The target is the J domain of the chaperone protein DnaJ from Hyphomonas neptunium.

Target sequence: DYYEVLGVERGVDEKALKSAYRKLAMKYHPDQNAGDTAAEDKFKEVGEAYAILSDPQKRAAYDRYG

Starting antibody Fv (heavy chain H: and light chain L:, each numbered sequentially): VH: QVQLQQSGAELVRAGSSVKMSCKASGYTYTKPPRNWVKQRPGQGLEWIGYISPGNDEPSYNEKFKGKTTLTVDRSSSTAYMQLRSLTSEDAAVYFCARRLKTLTPNEDDVRGSWGQGTTLTVSS VL: DIQMTQTTSSLSASLGDRVTISCRASQDIIINLNWYQQKPDGTVKLLIYYADPLVSGVPSRFSGSGSGTDYSLTISNLEHEDIATYFCQQILRPPYTFGGGTKLEIK

Here is the predicted structure of the unmutated complex.
């Protein structure tokens, strides 16, 4: 669940969503976590979640169809 | 505040090698810089590579993999970059930098994050 | 590699003006974008990270915006100290490429 990945509620507004993403992206960025495969996977996972949830059309589709 | 002091300008003959340094210092605990950037006039900025803070393993932009060797010495808080087989294409200003991003907007991590630059000139 | 393009290489403006510097990525960088200022003496500092938050101590007349592939840096009420070259950089994945820079001059 993308909302779970970003640690936010389904009703989250755009500003809070962006802030949550930035915090996680910075935490797991390869610059701080090179060689850590789990962190690299998490970095990609949070990026995917934000890419979907930050686009109103993609978010609406996700909320509807899963 | 953290300051990055880079070694002085270099004039080096084509075909030879050069090793430049970047020392981090401050009032308290300081970490060595981990990123290097090349700036040629008219060519903008190029990221060369970085050294992972966890295990000190270098990762390189493929463009520079055969050209450069990046190392750190944690005990002296100094980063080193060696360039080999110098050509006129290597003539540039080289910057060291601590982080490409920050975990928090801490001015000391960011404002002191780039060195003053080392100018490399390559002679025939 | 992700390519970063700043189409305006040089820009001339008057004190007090508002200017906007554009930066375009060759693919979606998911707001993983930094803005840097390089002063004429060569010193470089980070102004904005992750597209829009200001680094502490950066004047509020600087602002960043954008998403996807299109980003911009806006400087309001230009001052002499703003004479510099401005670079964007994507930080999504290596190589962490820079835009070509936009040199700002005060006329």
């Amino acid at each position: 669940d993308y909302y779970e990945v970003l640690g936010v509620e389904r009703g989250v507004d755009e500003k809070a969503l962006k802030s949550a993403y930035r915090k996680l992206a910075m935490k797991y960025h390869p610059d701080q976590n090179a060689g850590d495969t789990a962190a690299e996977d998490k970095f990609k996972e949070v990026g995917e979640a934000y890419a979907i949830l930050s686009d109103p059309q993609k978010r609406a589709a996700y909320d509807r169809y899963g | 505040q953290v300051q990055l002091q880079q070694s002085g300008a270099e004039l080096v003959r084509a075909g030879s090698s050069v090793k430049m340094s970047c020392k981090a210092s401050g009032y308290t605990y300081t970490k060595p810089p981990r990123n290097w950037v090349k700036q040629r006039p008219g060519q903008g900025l190029e990221w060369i590579g970085y050294i992972s803070p966890g295990n000190d393993e270098p990762s390189y932009n493929e463009k520079f993999k055969g050209k450069t060797t990046l190392t750190v010495d944690r005990s002296s808080s100094t980063a080193y970059m060696q360039l080999r087989s110098l050509t006129s294409e290597d003539a540039a200003v080289y910057f060291c930098a601590r982080r490409l991003k920050t975990l928090t907007p801490n001015e000391d991590d960011v404002r002191g994050s780039w060195g003053q630059g080392t100018t490399l000139t390559v002679s025939s | 590699d992700i390519q970063m393009t700043q189409t305006t290489s040089s820009l001339s403006a008057s004190l007090g003006d508002r200017v906007t510097i554009s930066c375009r990525a060759s693919q979606d960088i998911i707001i993983n974008l930094n803005w840097y200022q390089q002063k004429p003496d060569g010193t470089v500092k980070l102004l904005i990270y992750y597209a829009d938050p200001l680094v502490s101590g950066v004047p509020s007349r600087f602002s960043g915006s954008g998403s996807g592939t299109d980003y911009s840096l806006t400087i309001s009420n230009l001052e002499h100290e703003d004479i510099a070259t401005y670079f964007c950089q994507q930080i999504l994945r290596p190589p962490y490429t820079f835009g070509g820079g936009t040199k700002l001059e005060i006329k």

All structures and effects described here are a model's predictions, plausible but untested by experiment.

L:Y96I is neither a better nor a poorer predicted binder than the starting design, which remains the incumbent. In CDR-L3, L:Tyr96 rests against target His29, while the smaller isoleucine makes no lasting contact. That ring-to-ring contact appears dispensable.

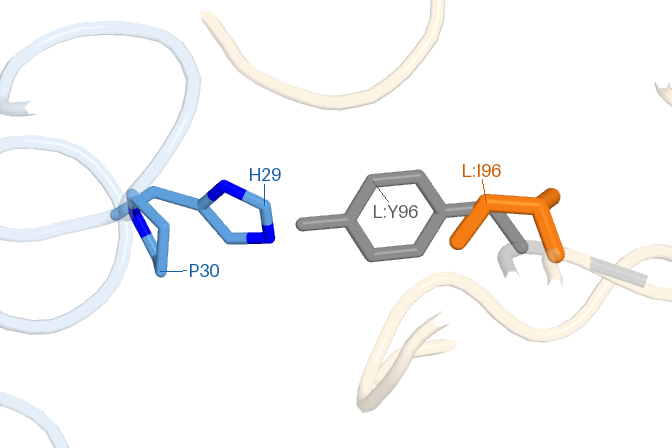
L:Y96I beside target His29 and Pro30, with the old side chain gray, the new one orange and target residues blue. Only one of the repeated predictions is pictured each time, with dashes for its possible hydrogen bonds; the text goes by what most predictions agree on, which may be fewer bonds.

L:Y96N also leaves predicted binding about level. Asparagine loses touch with target His29 just as isoleucine does. With both a greasy and a polar replacement tolerated, this position seems to contribute little.

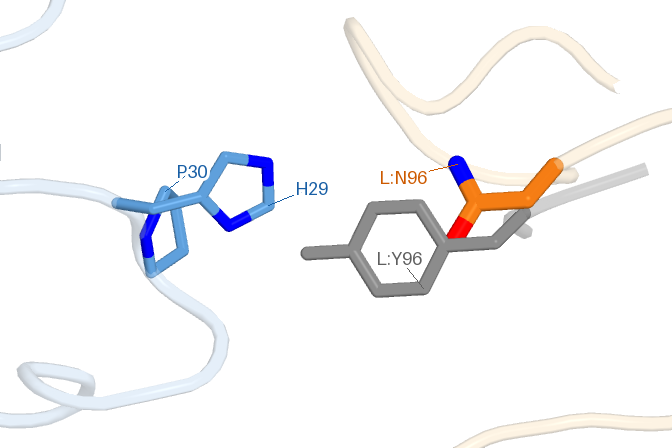
L:Y96N with target His29 and Pro30.

H:P53T is a comparable predicted binder and is not kept. Threonine takes over the proline's place in CDR-H2 against target Gln32. Nearby, H:Tyr50 gains contact with target Pro30 and H:Asn55 hydrogen-bonds to the backbone of target Ala34, without a net benefit.

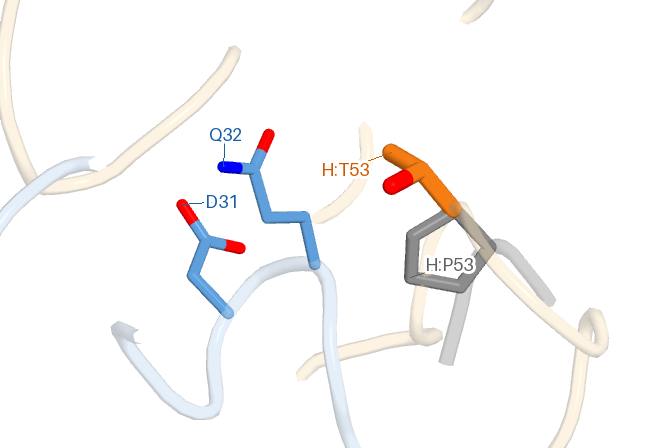
H:P53T with target Asp31 and Gln32.

H:S52W + H:L103N + L:I31Y is a poorer predicted binder. Tryptophan spreads over target Asp31, Gln32 and Ala34, but gives up the serine's hydrogen bond to the Ala34 backbone. In CDR-H3, asparagine abandons the leucine's contact with target Met26 and only grazes Lys27. The new tyrosine meets the same target residues as L:Ile31 did: Lys18, Tyr21 and Tyr50. The lost bond or the lost hydrophobic contact could be responsible, though no swap is isolated.

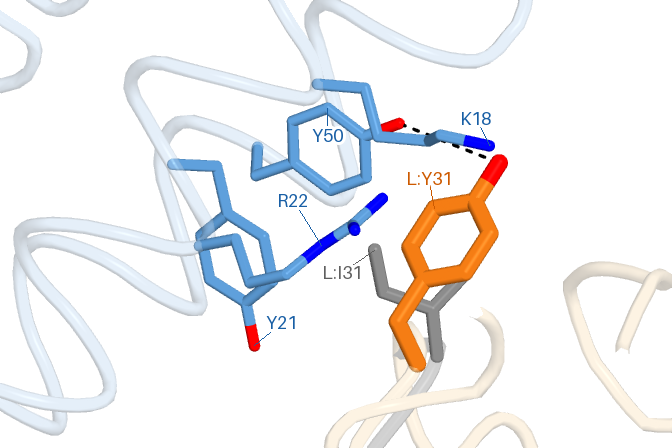
L:I31Y among target Lys18, Tyr21, Arg22 and Tyr50.

L:N32V is a far better predicted binder and becomes the incumbent. In CDR-L1, L:Asn32 hydrogen-bonds to target Tyr21, whereas valine merely brushes it. Meanwhile L:Ile30 extends its contacts to target Ala51, and H:Leu100 gains a backbone hydrogen bond with target Gln32. Valine's own contact cannot explain so large a gain. Perhaps a small nonpolar group is cheaper to bury here than an amide and lets the surrounding loops settle.

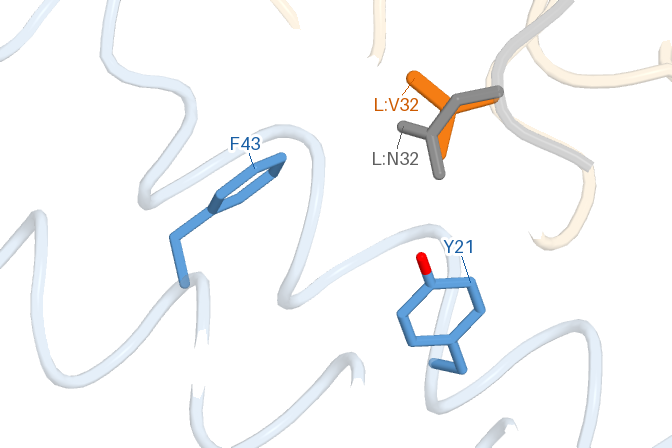
L:N32V with target Tyr21 and Phe43.

H:K101F + H:P105D + L:I91M yields a better predicted binder, and all three swaps are carried forward. In CDR-H3, H:Lys101 hardly reaches target Gln32, but phenylalanine lies against both Gln32 and Met26. The aspartate comes just within reach of target Lys23, and methionine preserves the backbone hydrogen bond from L:91 to target His29. A ring against methionine is an appealing explanation, but the credit belongs to the group.

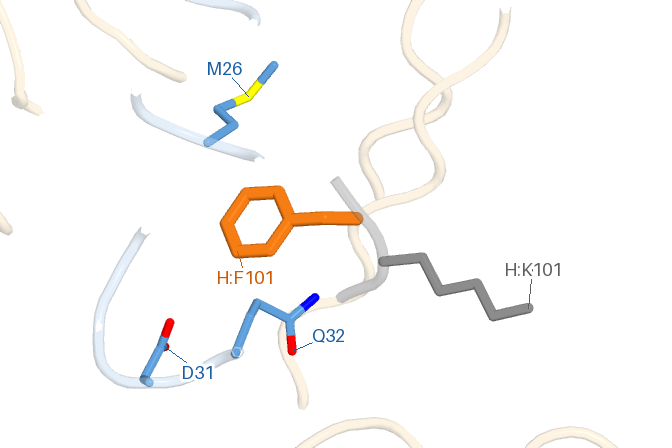
H:K101F with target Met26, Asp31 and Gln32.

L:D52W is a far poorer predicted binder than the incumbent. L:Asp52, in CDR-L2, forms salt bridges with target Lys18 and Arg22, neighbors on one face of a helix. Tryptophan touches both but cannot balance their charge, and the salt bridge between H:Arg99 and target Asp31 also disappears. This basic patch seems to need a negative partner more than extra surface.

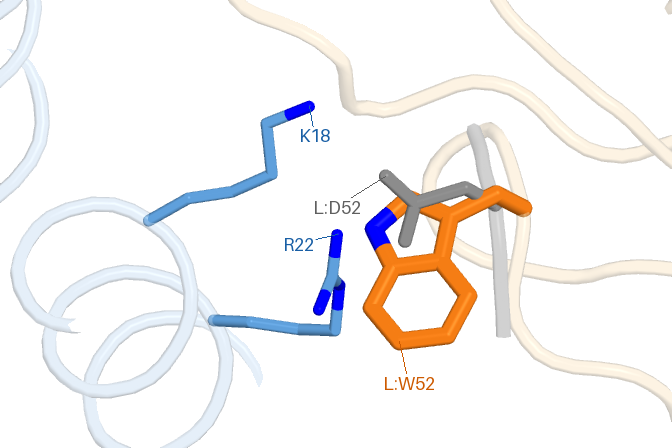
L:D52W with target Lys18 and Arg22.

With H:P33V, the design is a better predicted binder, and it takes over as incumbent. Valine keeps this CDR-H1 position against target Asp31 and adds a hydrogen bond between the two backbones. H:Pro32 also settles against target Gln32. Proline has no backbone NH to donate, so replacing it plausibly makes the new bond possible.

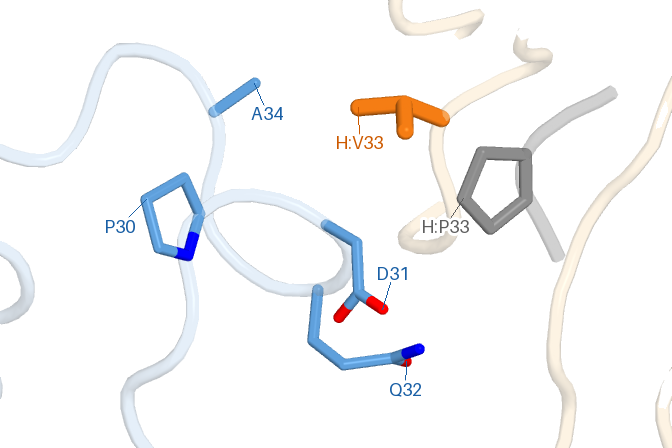
H:P33V with target Pro30, Asp31, Gln32 and Ala34.

H:T104E + L:I31V + L:Y50S comes out roughly even in predicted binding, so the incumbent stays. Glutamate loses the backbone hydrogen bond that H:Thr104 makes with target Lys23, and valine no longer reaches target Tyr50. The binder's L:Tyr50 covers target Arg22, Ala25 and Met26; serine retains only Arg22, but hydrogen-bonds to it. Those bonds, and a new contact from H:Phe101 to target Ala25, may offset the losses.

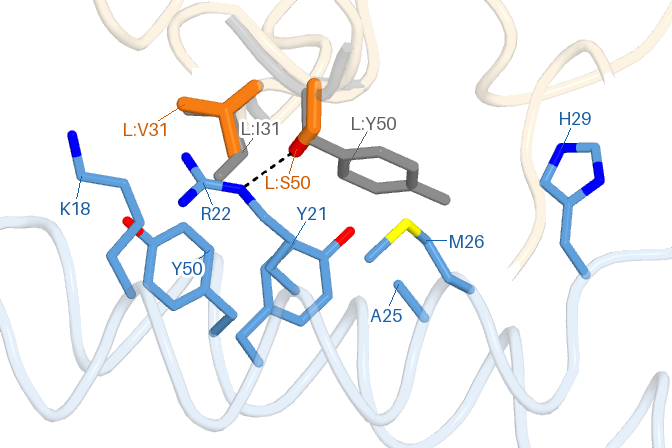
L:Y50S and L:I31V with target Lys18, Tyr21, Arg22, Ala25, Met26, His29 and Tyr50.

H:K31A + H:D105N + L:Y50K makes a far poorer predicted binder. The model cannot place it reliably on the target, so there are no new contacts to read. H:Lys31 and H:Asp105 are only marginal contacts in the incumbent. Suspicion therefore falls on the lysine, which would bring positive charge beside target Arg22, although these swaps cannot be separated.

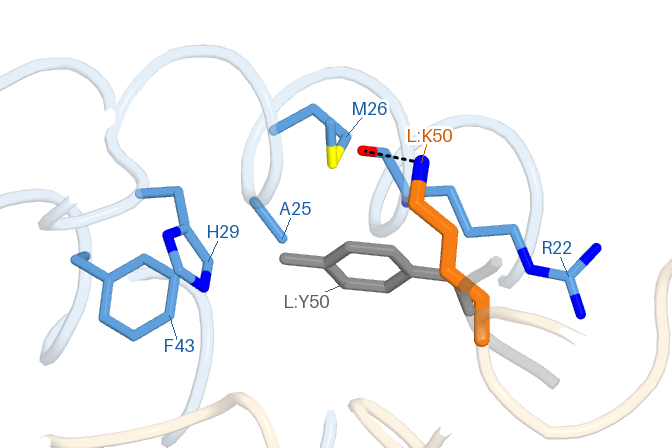
L:Y50K with target Arg22, Ala25, Met26, His29 and Phe43.

L:V32L + L:D52Y + L:Y96N is likewise a far poorer predicted binder, with no dependable placement. L:Y96N was harmless alone in the starting design, and leucine's effect beside target Tyr21 is unknown. Tyrosine at L:52 removes the charge that pairs with target Lys18 and Arg22, which makes it the likeliest cause given the tryptophan mutant.

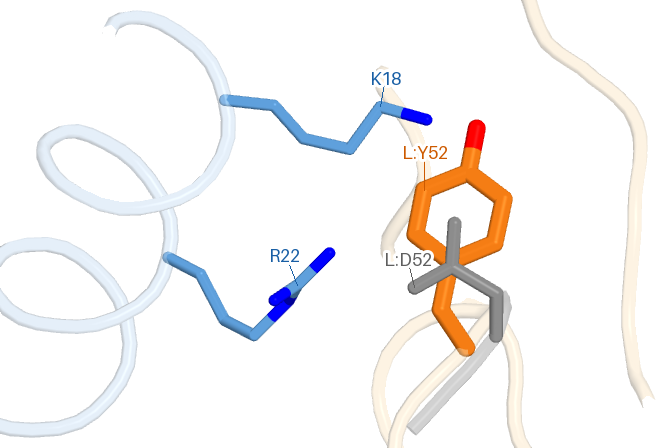
L:D52Y overlaid on the incumbent's pose, with target Lys18 and Arg22.

L:Y50R on its own is a far poorer predicted binder. Tyrosine's seat on target Arg22, Ala25 and Met26 gives way to a complex the model cannot settle. Since the serine mutant holds up, losing the ring is probably not the whole story. A long, positive side chain facing a helix rich in lysine and arginine would account for both this mutant and the lysine one.

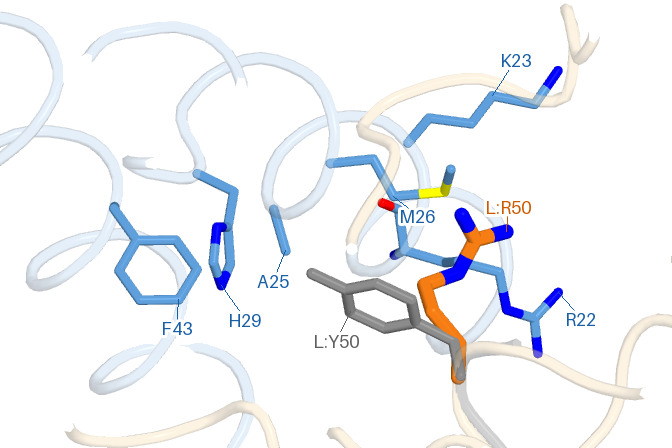
L:Y50R overlaid on the incumbent's pose, with target Arg22, Lys23, Ala25, Met26, His29 and Phe43.

H:K31D + H:R99T + L:V55D is a poorer predicted binder. Neither new aspartate holds a contact with the target. In CDR-H3, H:Arg99 has a salt bridge to target Asp31 and a backbone hydrogen bond with Gln32; threonine offers only a hydrogen bond to Asp31. The backbone bonds made by H:Val33 and H:Thr104 vanish too. The heavy chain's grip seems to loosen broadly, but which swap causes this is unclear.

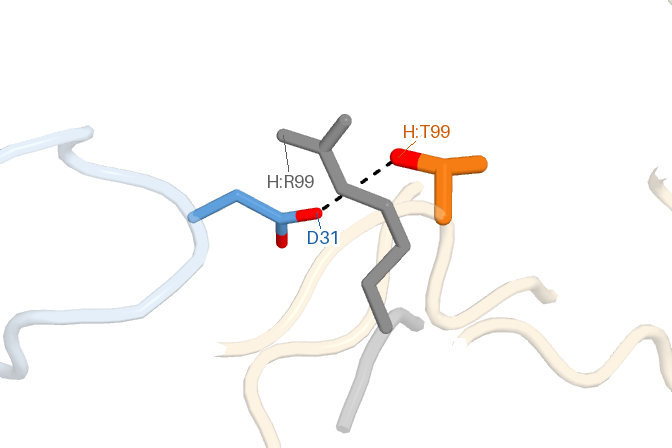
H:R99T and target Asp31, with the incumbent overlaid on the mutant's pose.

H:L103W makes little difference to predicted binding and is set aside. In the incumbent, H:Leu103 lies against target Lys23 and Lys27. Tryptophan keeps only Lys23, and the salt bridge from H:Asp108 to that lysine is lost. Extra bulk is tolerated here but buys nothing.

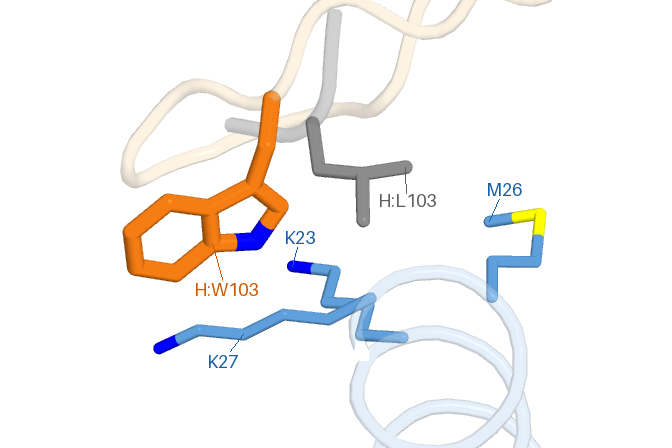
H:L103W with target Lys23, Met26 and Lys27.

L:Y50N gives a poorer predicted binder. Asparagine stays against target Arg22, with a backbone hydrogen bond, but leaves Ala25 and Met26. The heavy chain's contacts shift too: H:Arg99 loses its bonds to target Asp31 and Gln32, while H:Leu100 and H:Phe101 gain backbone bonds with Asp31. The serine mutant gives up much the same contacts without a penalty, so serine's additional hydrogen bond to Arg22, or its companion swaps, may make the difference.

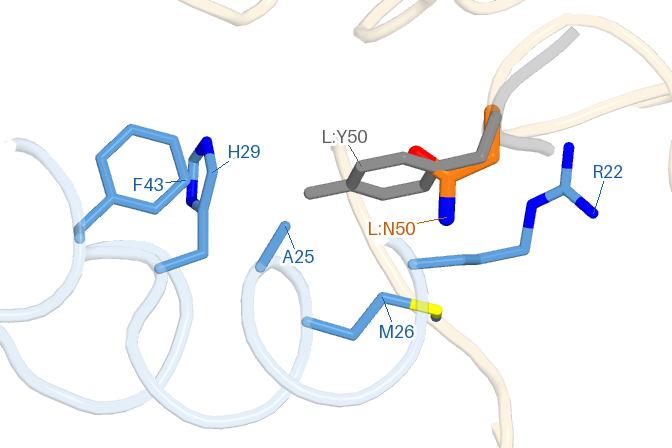
L:Y50N with target Arg22, Ala25, Met26, His29 and Phe43.

H:D108A is about as good a predicted binder as the incumbent, which stays. This CDR-H3 position trades a salt bridge with target Lys23 for a small hydrophobic contact with Met26. Either the two are of similar value or the bridge contributes little.

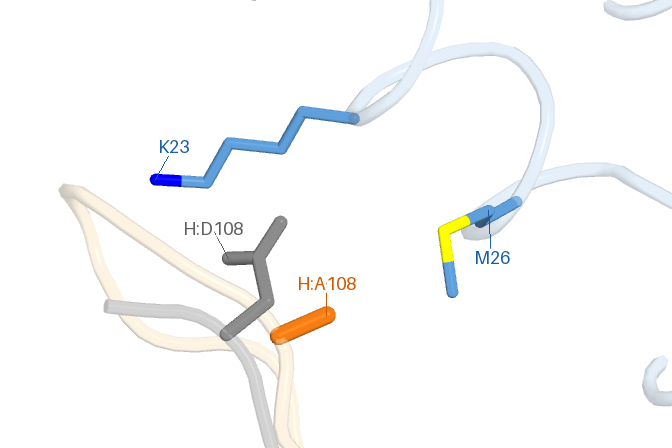
H:D108A with target Lys23 and Met26.

H:K31D + H:R99V + H:D108A is also on a par in predicted binding. The aspartate at H:31 stays off the target, and alanine again meets target Met26. Valine loses the salt bridge to target Asp31 but keeps the backbone hydrogen bond with Gln32. Dropping both salt bridges costs nothing evident, which suggests that the earlier H:R99T combination suffers from something beyond the missing arginine.

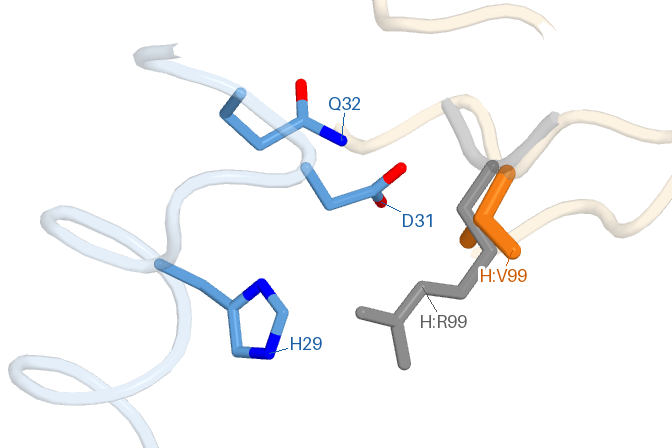
H:R99V with target His29, Asp31 and Gln32.

H:R99P leaves predicted binding essentially unchanged and is not adopted. Proline only skims target Asp31, losing both of the arginine's polar links, and H:Phe101 comes away from target Met26 and Gln32. In exchange, H:Leu100 makes a backbone hydrogen bond with Gln32 and H:Val110 meets Met26. CDR-H3 appears able to reach these residues in more than one way.

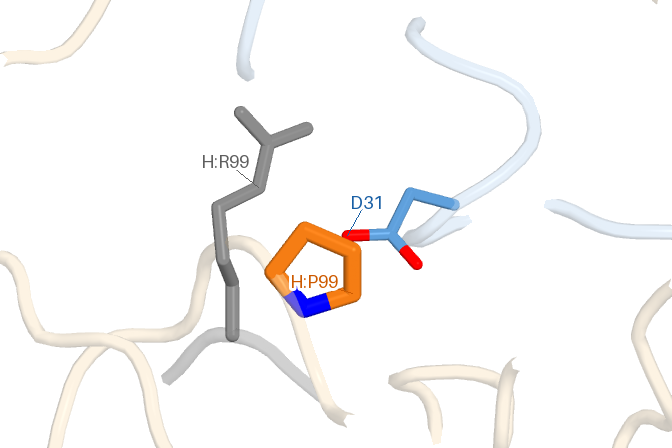
H:R99P and target Asp31, with the incumbent overlaid on the mutant's pose.

The best design overall carries L:N32V + H:K101F + H:P105D + L:I91M + H:P33V. It is a far better predicted binder than the starting design, and its interface is modelled with confidence.

Final sequence: VH: QVQLQQSGAELVRAGSSVKMSCKASGYTYTKPVRNWVKQRPGQGLEWIGYISPGNDEPSYNEKFKGKTTLTVDRSSSTAYMQLRSLTSEDAAVYFCARRLFTLTDNEDDVRGSWGQGTTLTVSS VL: DIQMTQTTSSLSASLGDRVTISCRASQDIIIVLNWYQQKPDGTVKLLIYYADPLVSGVPSRFSGSGSGTDYSLTISNLEHEDIATYFCQQMLRPPYTFGGGTKLEIK

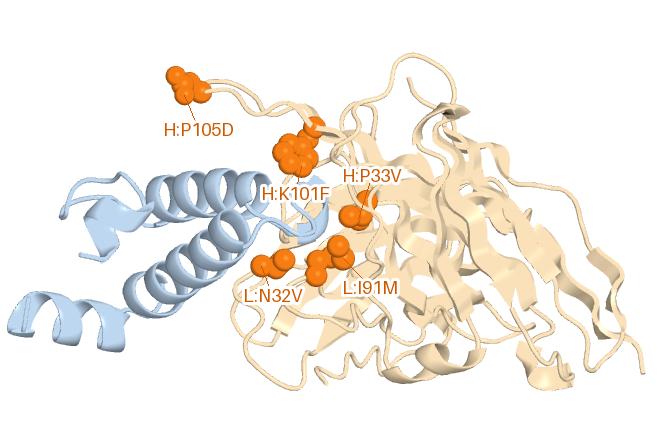
The final complex, with the target pale blue, the binder pale orange and side chains that differ from the start as orange spheres.

The predictions favor a light chain that complements the target's helix from Lys18 to Met26. They call for an acid at L:52 to pair with target Lys18 and Arg22, and tyrosine at L:50 to cover Arg22, Ala25 and Met26, with serine tolerated in one combination. Small, nonpolar valine is preferred to asparagine at L:32, beside target Tyr21. The isoleucines at L:30 and L:31 and L:Leu92 supply hydrophobic contact with target Tyr21, Tyr50 and Phe43, though their individual worth is not isolated.

On the heavy chain, the predictions favor valine over proline at H:33, where the backbone can bond to target Asp31. Phenylalanine at H:101, against target Met26 and Gln32, is favored as part of a group of swaps.

The things to avoid are aromatic replacements for L:Asp52, and positive charge or asparagine at L:50. By contrast, L:Tyr96, H:Pro53, H:Arg99, H:Leu103 and H:Asp108 each accept at least one replacement. Salt bridges are thus unequal in this model: those to target Lys23 and Asp31 can be traded away, while those to Lys18 and Arg22 are best preserved.